Mutating an antibody Fv against TFB5

The target was general transcription and DNA repair factor IIH subunit TFB5 from Didymosphaeriaceae.

Target sequence: MVKAVPGVLVKCDPSIKALILNLDKEFGNQYVIEDLGDEEHLLVKNDRIQELKRRVQEEISKRIETKLDEDE

Starting Fv, with the heavy and light chains each numbered sequentially: VH: DVKLVESGGGLVKLGGSLKLSCAASGFTFSDHSMSWVRQTPEKRLELVATILNFEGITYHPDTMKGRFTISRDNAKNTLYLQMSSLKSEDTALYYCARAQSSQITILDYWGQGTTLTVSS VL: DVVMTQTPLSLPVSLGDPASISCRSSQSLLHSNGNTELHWYLQKPGQSPKLLIYKVSNRASGVPDKFSGSGSGTDFTLKISRVEAEDQGVYFCSQGFIVSPTFGGGTKLEIK

Co-folded model of the target and the binder:
């Protein structure tokens, strides 16, 4: 019998979803409970949502800065 | 029908502050990322700020960083832009724009805009 | 930033003739996932911009099939098969990277 893990359903842009899934893998699968198989939704661990928000913000900033450097 | 109505524009002196509002209706506001885009007197379009539908994550281009803050109130279906330390180059027509559902790079509806004029 | 260059800046065209607008990016817009976030907007006189074409070639809701988009990599084209007075305005291309879209300088289409 599978124990329920408290989660929050997140709706987000497909590019943000892909970013979150990559961050989850990078940080030991500590954020995502389940990829719901569509392009827009994820089930995220309830107690990890605020940390995930911070990492998404940081990653967006980093990718924009890296993109500018690559344009040379 | 989707409707976006900007307000709060006006004439402001250099270094001043102003808060813009955008009232949204006709769609589930919380499902959409939102942006402020301005059109300069030269008619160029520039992103001012974006706020995601995910946890209210925001982005401001470097030229706006520290001076402009985008926010939203999903209970009131309202998008905001707090502007401070205004410069002459901030004179523009400011649009509220809705991202297509889950596609933040596609701005499928734009309001009529509100004009900011920054004077010395 | 990715620079978007549109040509021509001004496009006078005879009523009923075809029109073609070019958009070139300073770097490839092809993502590793196969997506290309290249979009077109039309701003008619006295109006706000409206989405015309998204992801290179997809027409937005209500856009007639006389509008078509094509291109890849760094070179993109918007075509209008038969220009009517209601098609006048400024056409903008844009590219999106996550949350930071940039726009072309616009092409003003007028009936001559």
């Amino acid at each position: 019998m599978v124990k329920a893990v408290p989660g929050v359903l997140v709706k987000c842009d497909p590019s943000i979803k892909a970013l979150i899934l990559n961050l989850d893998k990078e940080f030991g699968n500590q954020y995502v409970i389940e990829d719901l198989g569509d392009e827009e939704h994820l089930l995220v661990k309830n107690d990890r949502i605020q940390e995930l928000k911070r990492r998404v913000q940081e990653e967006i900033s980093k990718r924009i800065e890296t993109k500018l450097d690559e344009d040379e | 029908d989707v409707k976006l109505v900007e307000s709060g524009g006006g004439l402001v002196k250099l270094g001043g502050s102003l808060k813009l509002s955008c009232a949204a209706s006709g769609f589930t506001f919380s499902d959409h990322s939102m942006s402020w885009v301005r059109q300069t007197p030269e008619k160029r379009l520039e992103l001012v700020a974006t706020i995601l539908n995910f946890e209210g994550i925001t982005y401001h281009p470097d030229t706006m960083k520290g001076r402009f803050t985008i926010s939203r109130d999903n209970a009131k279906n309202t998008l905001y832009l707090q502007m401070s330390s205004l410069k002459s180059e901030d004179t523009a027509l400011y649009y509220c724009a809705r991202a297509q559902s889950s596609q933040i790079t596609i701005l499928d509806y734009w309001g009529q805009g509100t004009t900011l004029t920054v004077s010395s | 930033d990715v620079v978007m260059t549109q040509t021509p800046l001004s496009l006078p065209v005879s009523l009923g003739d075809p029109a073609s607008i070019s958009c070139r990016s300073s770097q490839s817009l092809l993502h590793s996932n196969g997506n290309t976030e290249l979009h077109w907007y039309l701003q008619k006189p006295g109006q706000s911009p409206k989405l015309l074409i998204y992801k290179v070639s997809n027409r937005a809701s209500g856009v007639p099939d006389k509008f078509s988009g094509s291109g890849s990599g760094t070179d993109f084209t918007l075509k209008i098969s038969r220009v009517e007075a209601e098609d006048q305005g400024v056409y903008f291309c844009s590219q999106g990277f996550i949350v930071s879209p940039t726009f072309g300088g616009g092409t003003k289409l007028e009936i001559k």

All structures and outcomes here are computed predictions, and none has been tested experimentally.

1. The first candidate carried heavy-chain F54Y, adding a hydroxyl to a CDR-H2 ring. The starting design could not be placed reliably on the target, so F54 had no known partners. The candidate underperformed in silico. Its placement was also uncertain, leaving no contacts to explain the result.

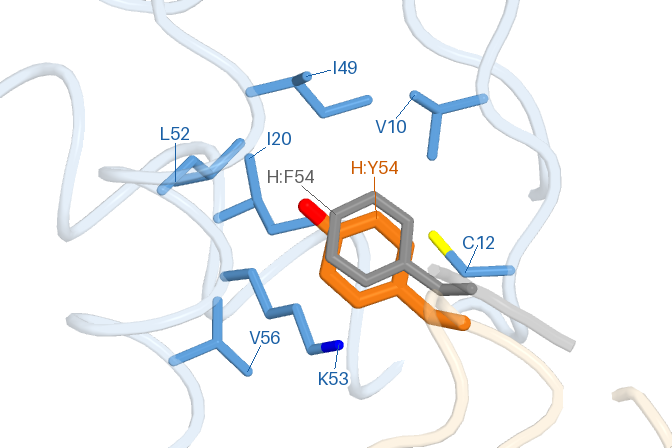
Heavy-chain F54Y near target V10, I20, L52 and V56, with the old side chain gray, the new one orange and target residues blue. In every panel, a dashed line is a polar contact in that particular model; only those that persist from model to model count as bonds in the text.

2. Heavy-chain L52F in CDR-H2 and I104N in CDR-H3 were combined with light-chain Q27Y in CDR-L1, again at positions without established contacts. Together they were predicted to impair binding. No dependable binding mode emerged, and the effects of the added rings and the new amide could not be separated.

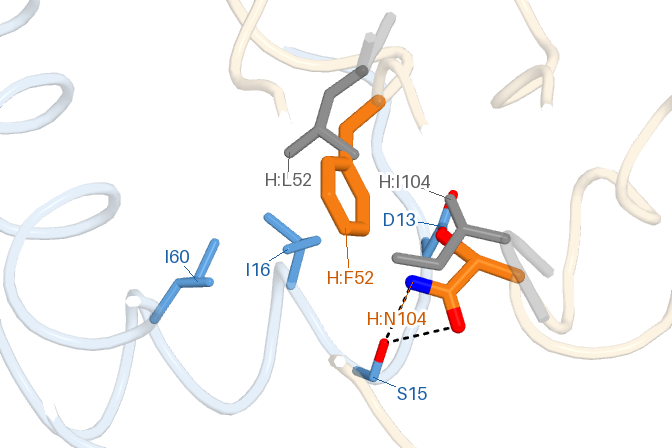
Heavy-chain I104N and L52F with target D13, S15, I16 and I60.

3. Heavy-chain E55S removed a charge from CDR-H2, while S101N and S102A altered neighboring CDR-H3 serines. None of the original residues had an assignable partner. This candidate was predicted to bind more weakly than the starting design, which remained in place. Its position on the target was too uncertain to suggest why.

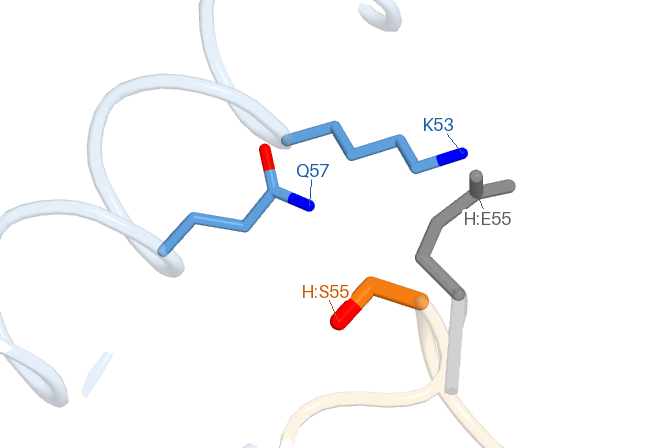
Heavy-chain E55S near target K53 and Q57, with the old binder superimposed on the new pose.

4. Heavy-chain A99G in CDR-H3 came with light-chain I98L and P101I in CDR-L3, where contacts were likewise undefined. The candidate outperformed the start by a wide margin in silico and became the best design so far. The Fv now had a well-defined position, with light-chain L98 against target R63, although heavy-chain G99 and light-chain I101 made no lasting contact. Leucine may have fitted the arginine's aliphatic stem, or replacing proline may have reshaped the loop, but no mutation could be credited individually.

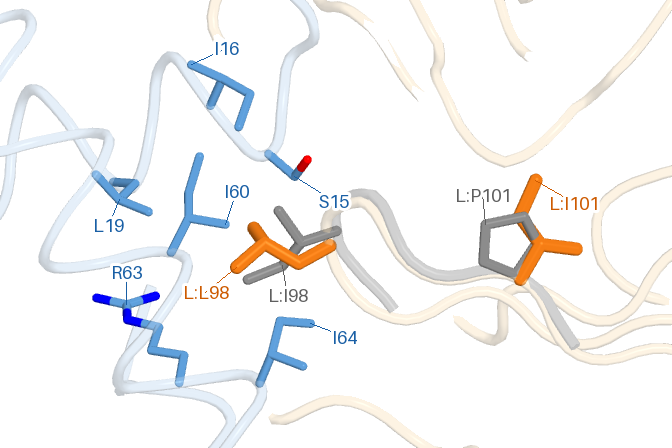
Light-chain I98L and P101I with target I16, L19, I60, R63 and I64.

5. Light-chain L30K put a charge on a CDR-L1 position that made no persistent contact with the target. It was predicted to be tolerated, with essentially no change, and was not carried forward. The lysine found no partner either, which probably explains the indifference.

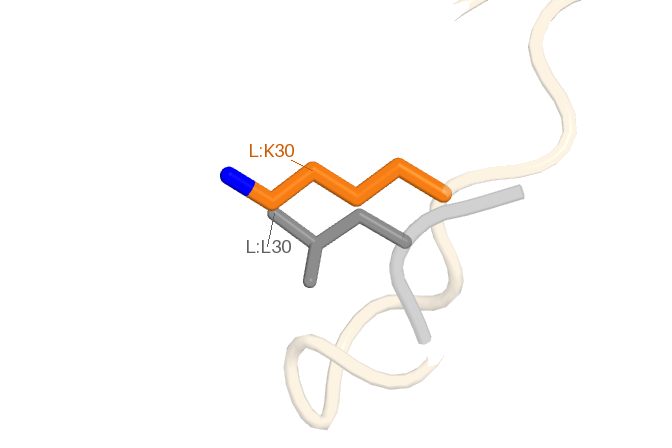
Light-chain L30K, with no target residue close enough to draw.

6. Heavy-chain F54I was joined by light-chain F97Y and V99L in CDR-L3. Heavy-chain F54 had nestled among target V10, I20, L52 and V56. Light-chain F97 had lain against target I64, K67 and D69, and light-chain V99 against target I60. The combination was predicted to be severely damaging. The Fv lost its defined placement, plausibly because both hydrophobic patches were disturbed at once.

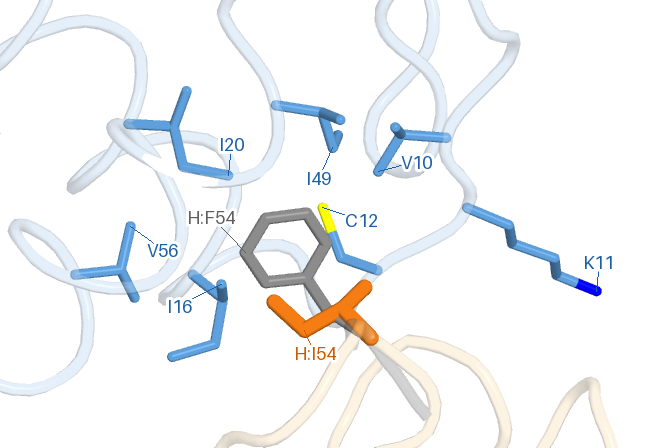
Heavy-chain F54I near target V10, I20 and V56, with the variant overlaid on the earlier design's pose.

7. Heavy-chain G99A restored the original alanine, alongside heavy-chain I104L and light-chain Q27E. The glycine had no regular partner, the isoleucine touched target D13 and I16 with a backbone hydrogen bond to D13, and the glutamine grazed target K67. The set was predicted to improve binding and became the best design so far. Heavy-chain L104 kept the packing without the hydrogen bond, heavy-chain A99 made no stable contact, and light-chain E27 only brushed target K67. Charge attraction may have helped, but these contacts did not clearly explain the gain. The glycine was evidently dispensable in this setting.

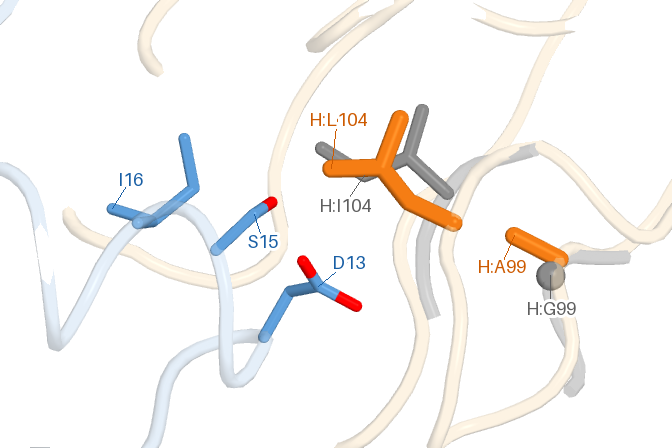
Heavy-chain I104L and G99A with target D13, S15 and I16.

8. This candidate combined heavy-chain F54Y, E55T and Q103E. F54 had been surrounded by target V10, C12, I20, I49, L52 and V56. Heavy-chain E55 had rested on target I49 and K53, hydrogen bonding to Q50 and, through its backbone, to K53, while heavy-chain Q103 had no consistent partner. The mutations were predicted to destabilize the complex greatly, and were dropped. No reliable placement survived. A hydroxyl may be costly in that nonpolar pocket, though the other mutations could also have contributed.

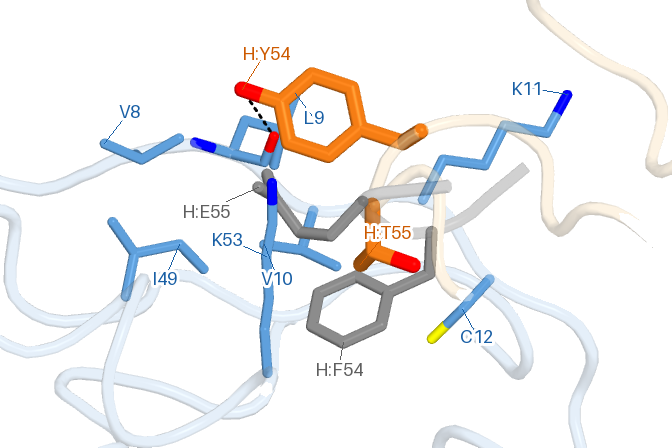
Heavy-chain F54Y and E55T near target V10, C12, I49 and K53.

9. Heavy-chain L104V shortened a residue touching target D13 and I16. Light-chain F97L and L98F exchanged a ring resting on target I64 and K67 with a leucine contacting target L19, I60 and R63. The candidate underperformed badly in silico. It could no longer be positioned with confidence. All the replacements were hydrophobic, suggesting that shape mattered as well as nonpolar character.

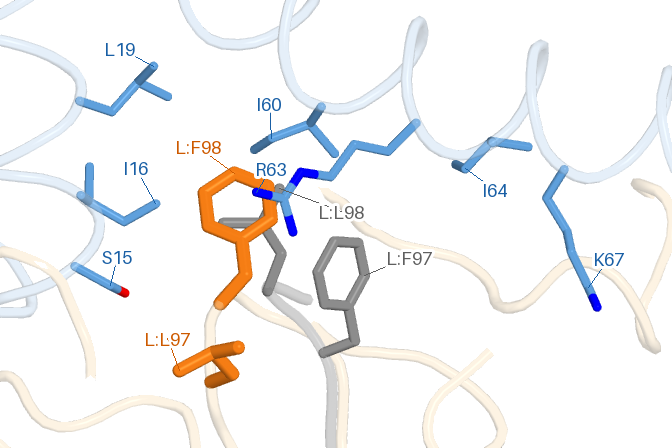
Light-chain L98F and F97L with target L19, I60, R63, I64 and K67.

10. Heavy-chain I106A trimmed a CDR-H3 residue that had no sustained contact with the target. This single mutation was predicted to be advantageous, and gave the new best design so far. The alanine made no lasting contact either, but light-chain S32 gained a hydrogen bond to the backbone of target D71. The effect was presumably indirect, perhaps through a change in how the loops settled together.

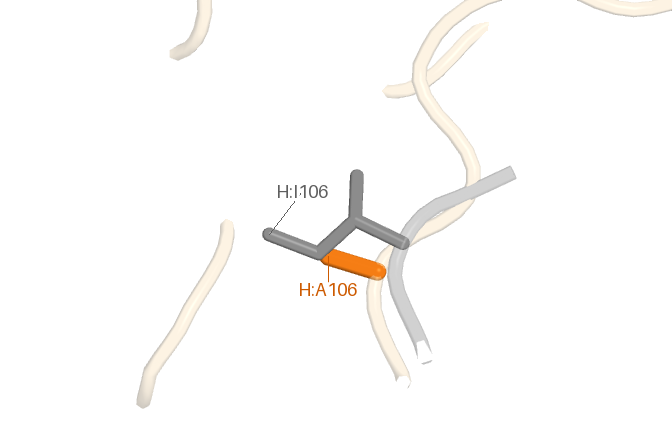
Heavy-chain I106A, with no target residue near enough to be shown.

11. Heavy-chain D31G, E55L and S101G came next. D31, in CDR-H1, had formed a salt bridge with target K11, E55 had contacted target I49 and K53, and heavy-chain S101 had skimmed target D13, P14 and E40. Binding was predicted to be weaker, and the mutations were not kept. Heavy-chain L55 and G101 preserved their predecessors' contacts, but G31 hardly reached target K11, and light-chain S32 lost its bond to target D71. The missing salt bridge was a likely contributor, although it was not tested alone.

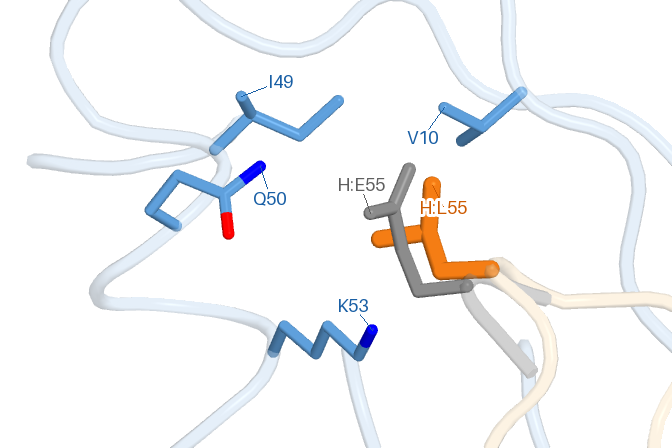
Heavy-chain E55L with target V10, I49, Q50 and K53.

12. Heavy-chain L104K replaced the leucine on target D13 and I16, while light-chain H31N and S100V changed residues that only brushed target D69 and I64, respectively. The set was predicted to impair binding severely. Yet the lysine kept the packing, formed a salt bridge and a backbone hydrogen bond with target D13, and hydrogen bonded to target S15. Light-chain V100 met target I64, while light-chain N31 lost touch. Elsewhere, heavy-chain S33 lost its hydrogen bond to target D13, heavy-chain F54 left target C12, and light-chain S32 lost its backbone bond to target D69. Light-chain E27 also approached the like-charged target D71. The new contacts seem to have come at the expense of the wider fit.

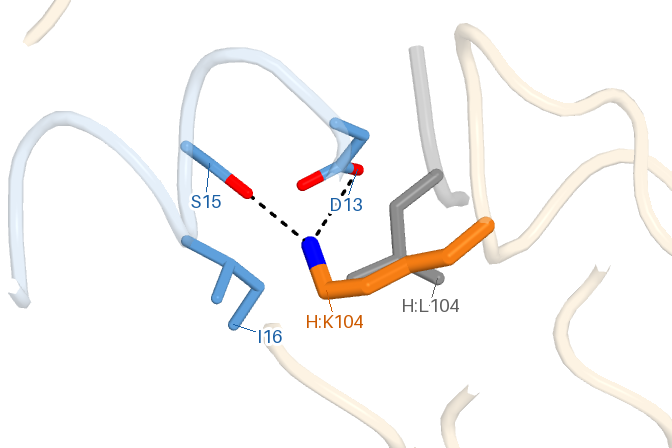
Heavy-chain L104K with target D13, S15 and I16.

13. Heavy-chain I57E accompanied light-chain S32N and S100I. The CDR-H2 isoleucine had lain along target K53, V56 and Q57. Light-chain S32 had hydrogen bonded to target D69 and D71, and light-chain S100 had grazed target I64. In silico, the candidate greatly underperformed the best design so far. The glutamate kept its neighbors and added a bond to the backbone of target Q57, and light-chain I100 reached target I64. However, light-chain N32 made none of the serine's hydrogen bonds, and light-chain L98 and V99 lost target L19 and I64, respectively. Those losses, or a charge beside target V56, probably outweighed the additions.

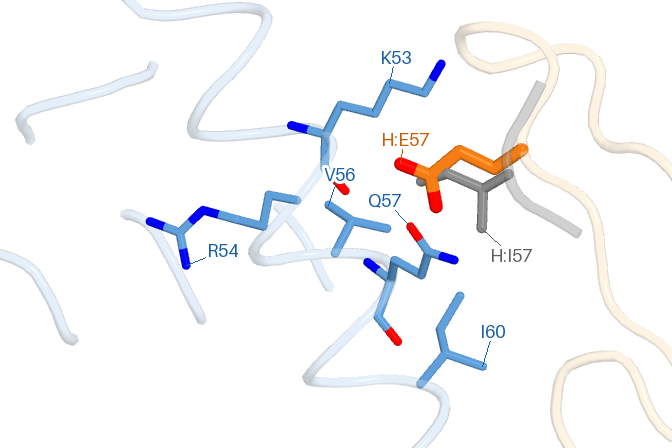
Heavy-chain I57E with target K53, V56, Q57 and I60.

14. Heavy-chain D31G and L104N were combined with light-chain E27Y. In the best design so far, the aspartate and glutamate formed salt bridges with target K11 and K67, respectively, and the leucine touched target D13 and I16. The candidate was predicted to bind far more weakly. Both salt bridges disappeared, though the tyrosine still leaned on target K67. The asparagine made a backbone hydrogen bond to target D13 but lost I16, and the peripheral losses seen in candidate 12 recurred. Giving up charge pairing and nonpolar packing together was the likely cost.

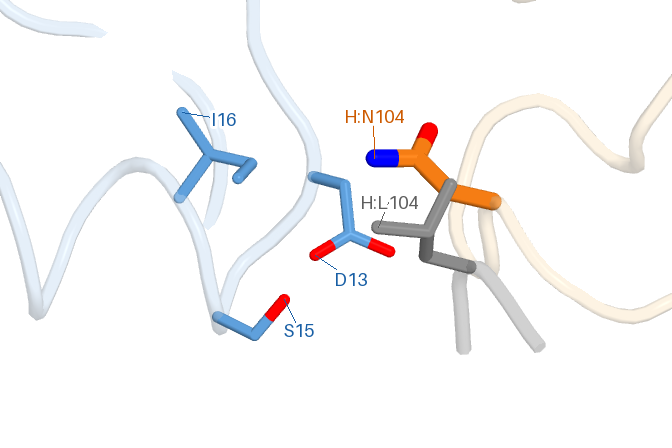
Heavy-chain L104N with target D13, S15 and I16.

15. Heavy-chain F54L, made alone, replaced the ring held among target V10, C12, I20, L52 and V56. It was predicted to destabilize the complex substantially. The leucine lost all those partners and touched only target K53. Heavy-chain E55 lost its packing on target I49 and K53, and heavy-chain S33 its bond to target D13. New hydrogen bonds from heavy-chain N53 and L104 to target K11 and D13, respectively, did not compensate. The phenyl ring apparently both filled the pocket and positioned its neighbors.

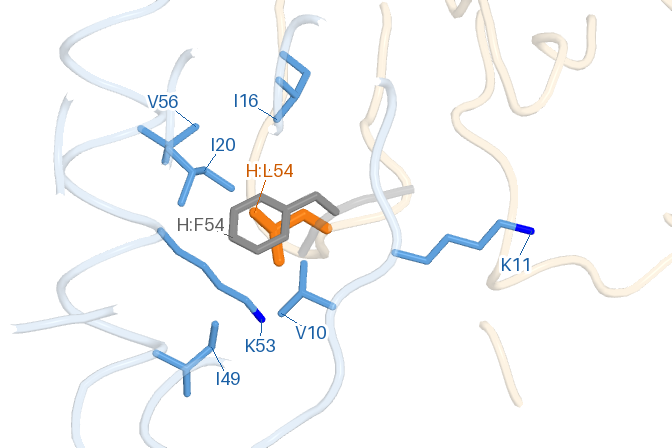
Heavy-chain F54L near target V10, I20, K53 and V56.

The best design overall was candidate 10, carrying heavy-chain I104L and I106A and light-chain Q27E, I98L and P101I. It far outperformed the start in silico and had a confidently modelled interface.

Final sequence: VH: DVKLVESGGGLVKLGGSLKLSCAASGFTFSDHSMSWVRQTPEKRLELVATILNFEGITYHPDTMKGRFTISRDNAKNTLYLQMSSLKSEDTALYYCARAQSSQLTALDYWGQGTTLTVSS VL: DVVMTQTPLSLPVSLGDPASISCRSSESLLHSNGNTELHWYLQKPGQSPKLLIYKVSNRASGVPDKFSGSGSGTDFTLKISRVEAEDQGVYFCSQGFLVSITFGGGTKLEIK

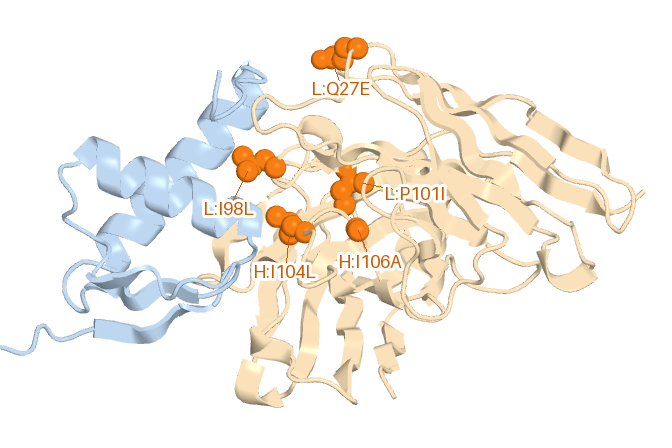
The whole final complex, with the target pale blue, the binder pale orange and side chains that differ from the start as orange spheres.

For this target, the predictions favored phenylalanine at heavy-chain 54, in the pocket of target V10, C12, I20, L52 and V56. Leucine and tyrosine each fared worse alone, as did isoleucine in combination. Other nonpolar contacts were supported only by grouped mutations: light-chain F97, L98 and V99 across target L19, I60, R63 and I64, heavy-chain L104 on target I16, and heavy-chain I57 on target V56. Heavy-chain L52 and Y59 added packing on target I16 and I64, respectively.

Around these, the favored design placed acidic side chains at heavy-chain 31 and light-chain 27, opposite target K11 and K67. Small hydroxyl-bearing residues at heavy-chain 33 and light-chain 32 served target D13 and the D69 to D71 tail, respectively. Away from direct contact, alanine was preferred to isoleucine at heavy-chain 106. The predictions argued against reshaping the nonpolar anchors, removing the salt bridges, or making heavy-chain 57 or 104 polar, since the added hydrogen bonds came with losses elsewhere.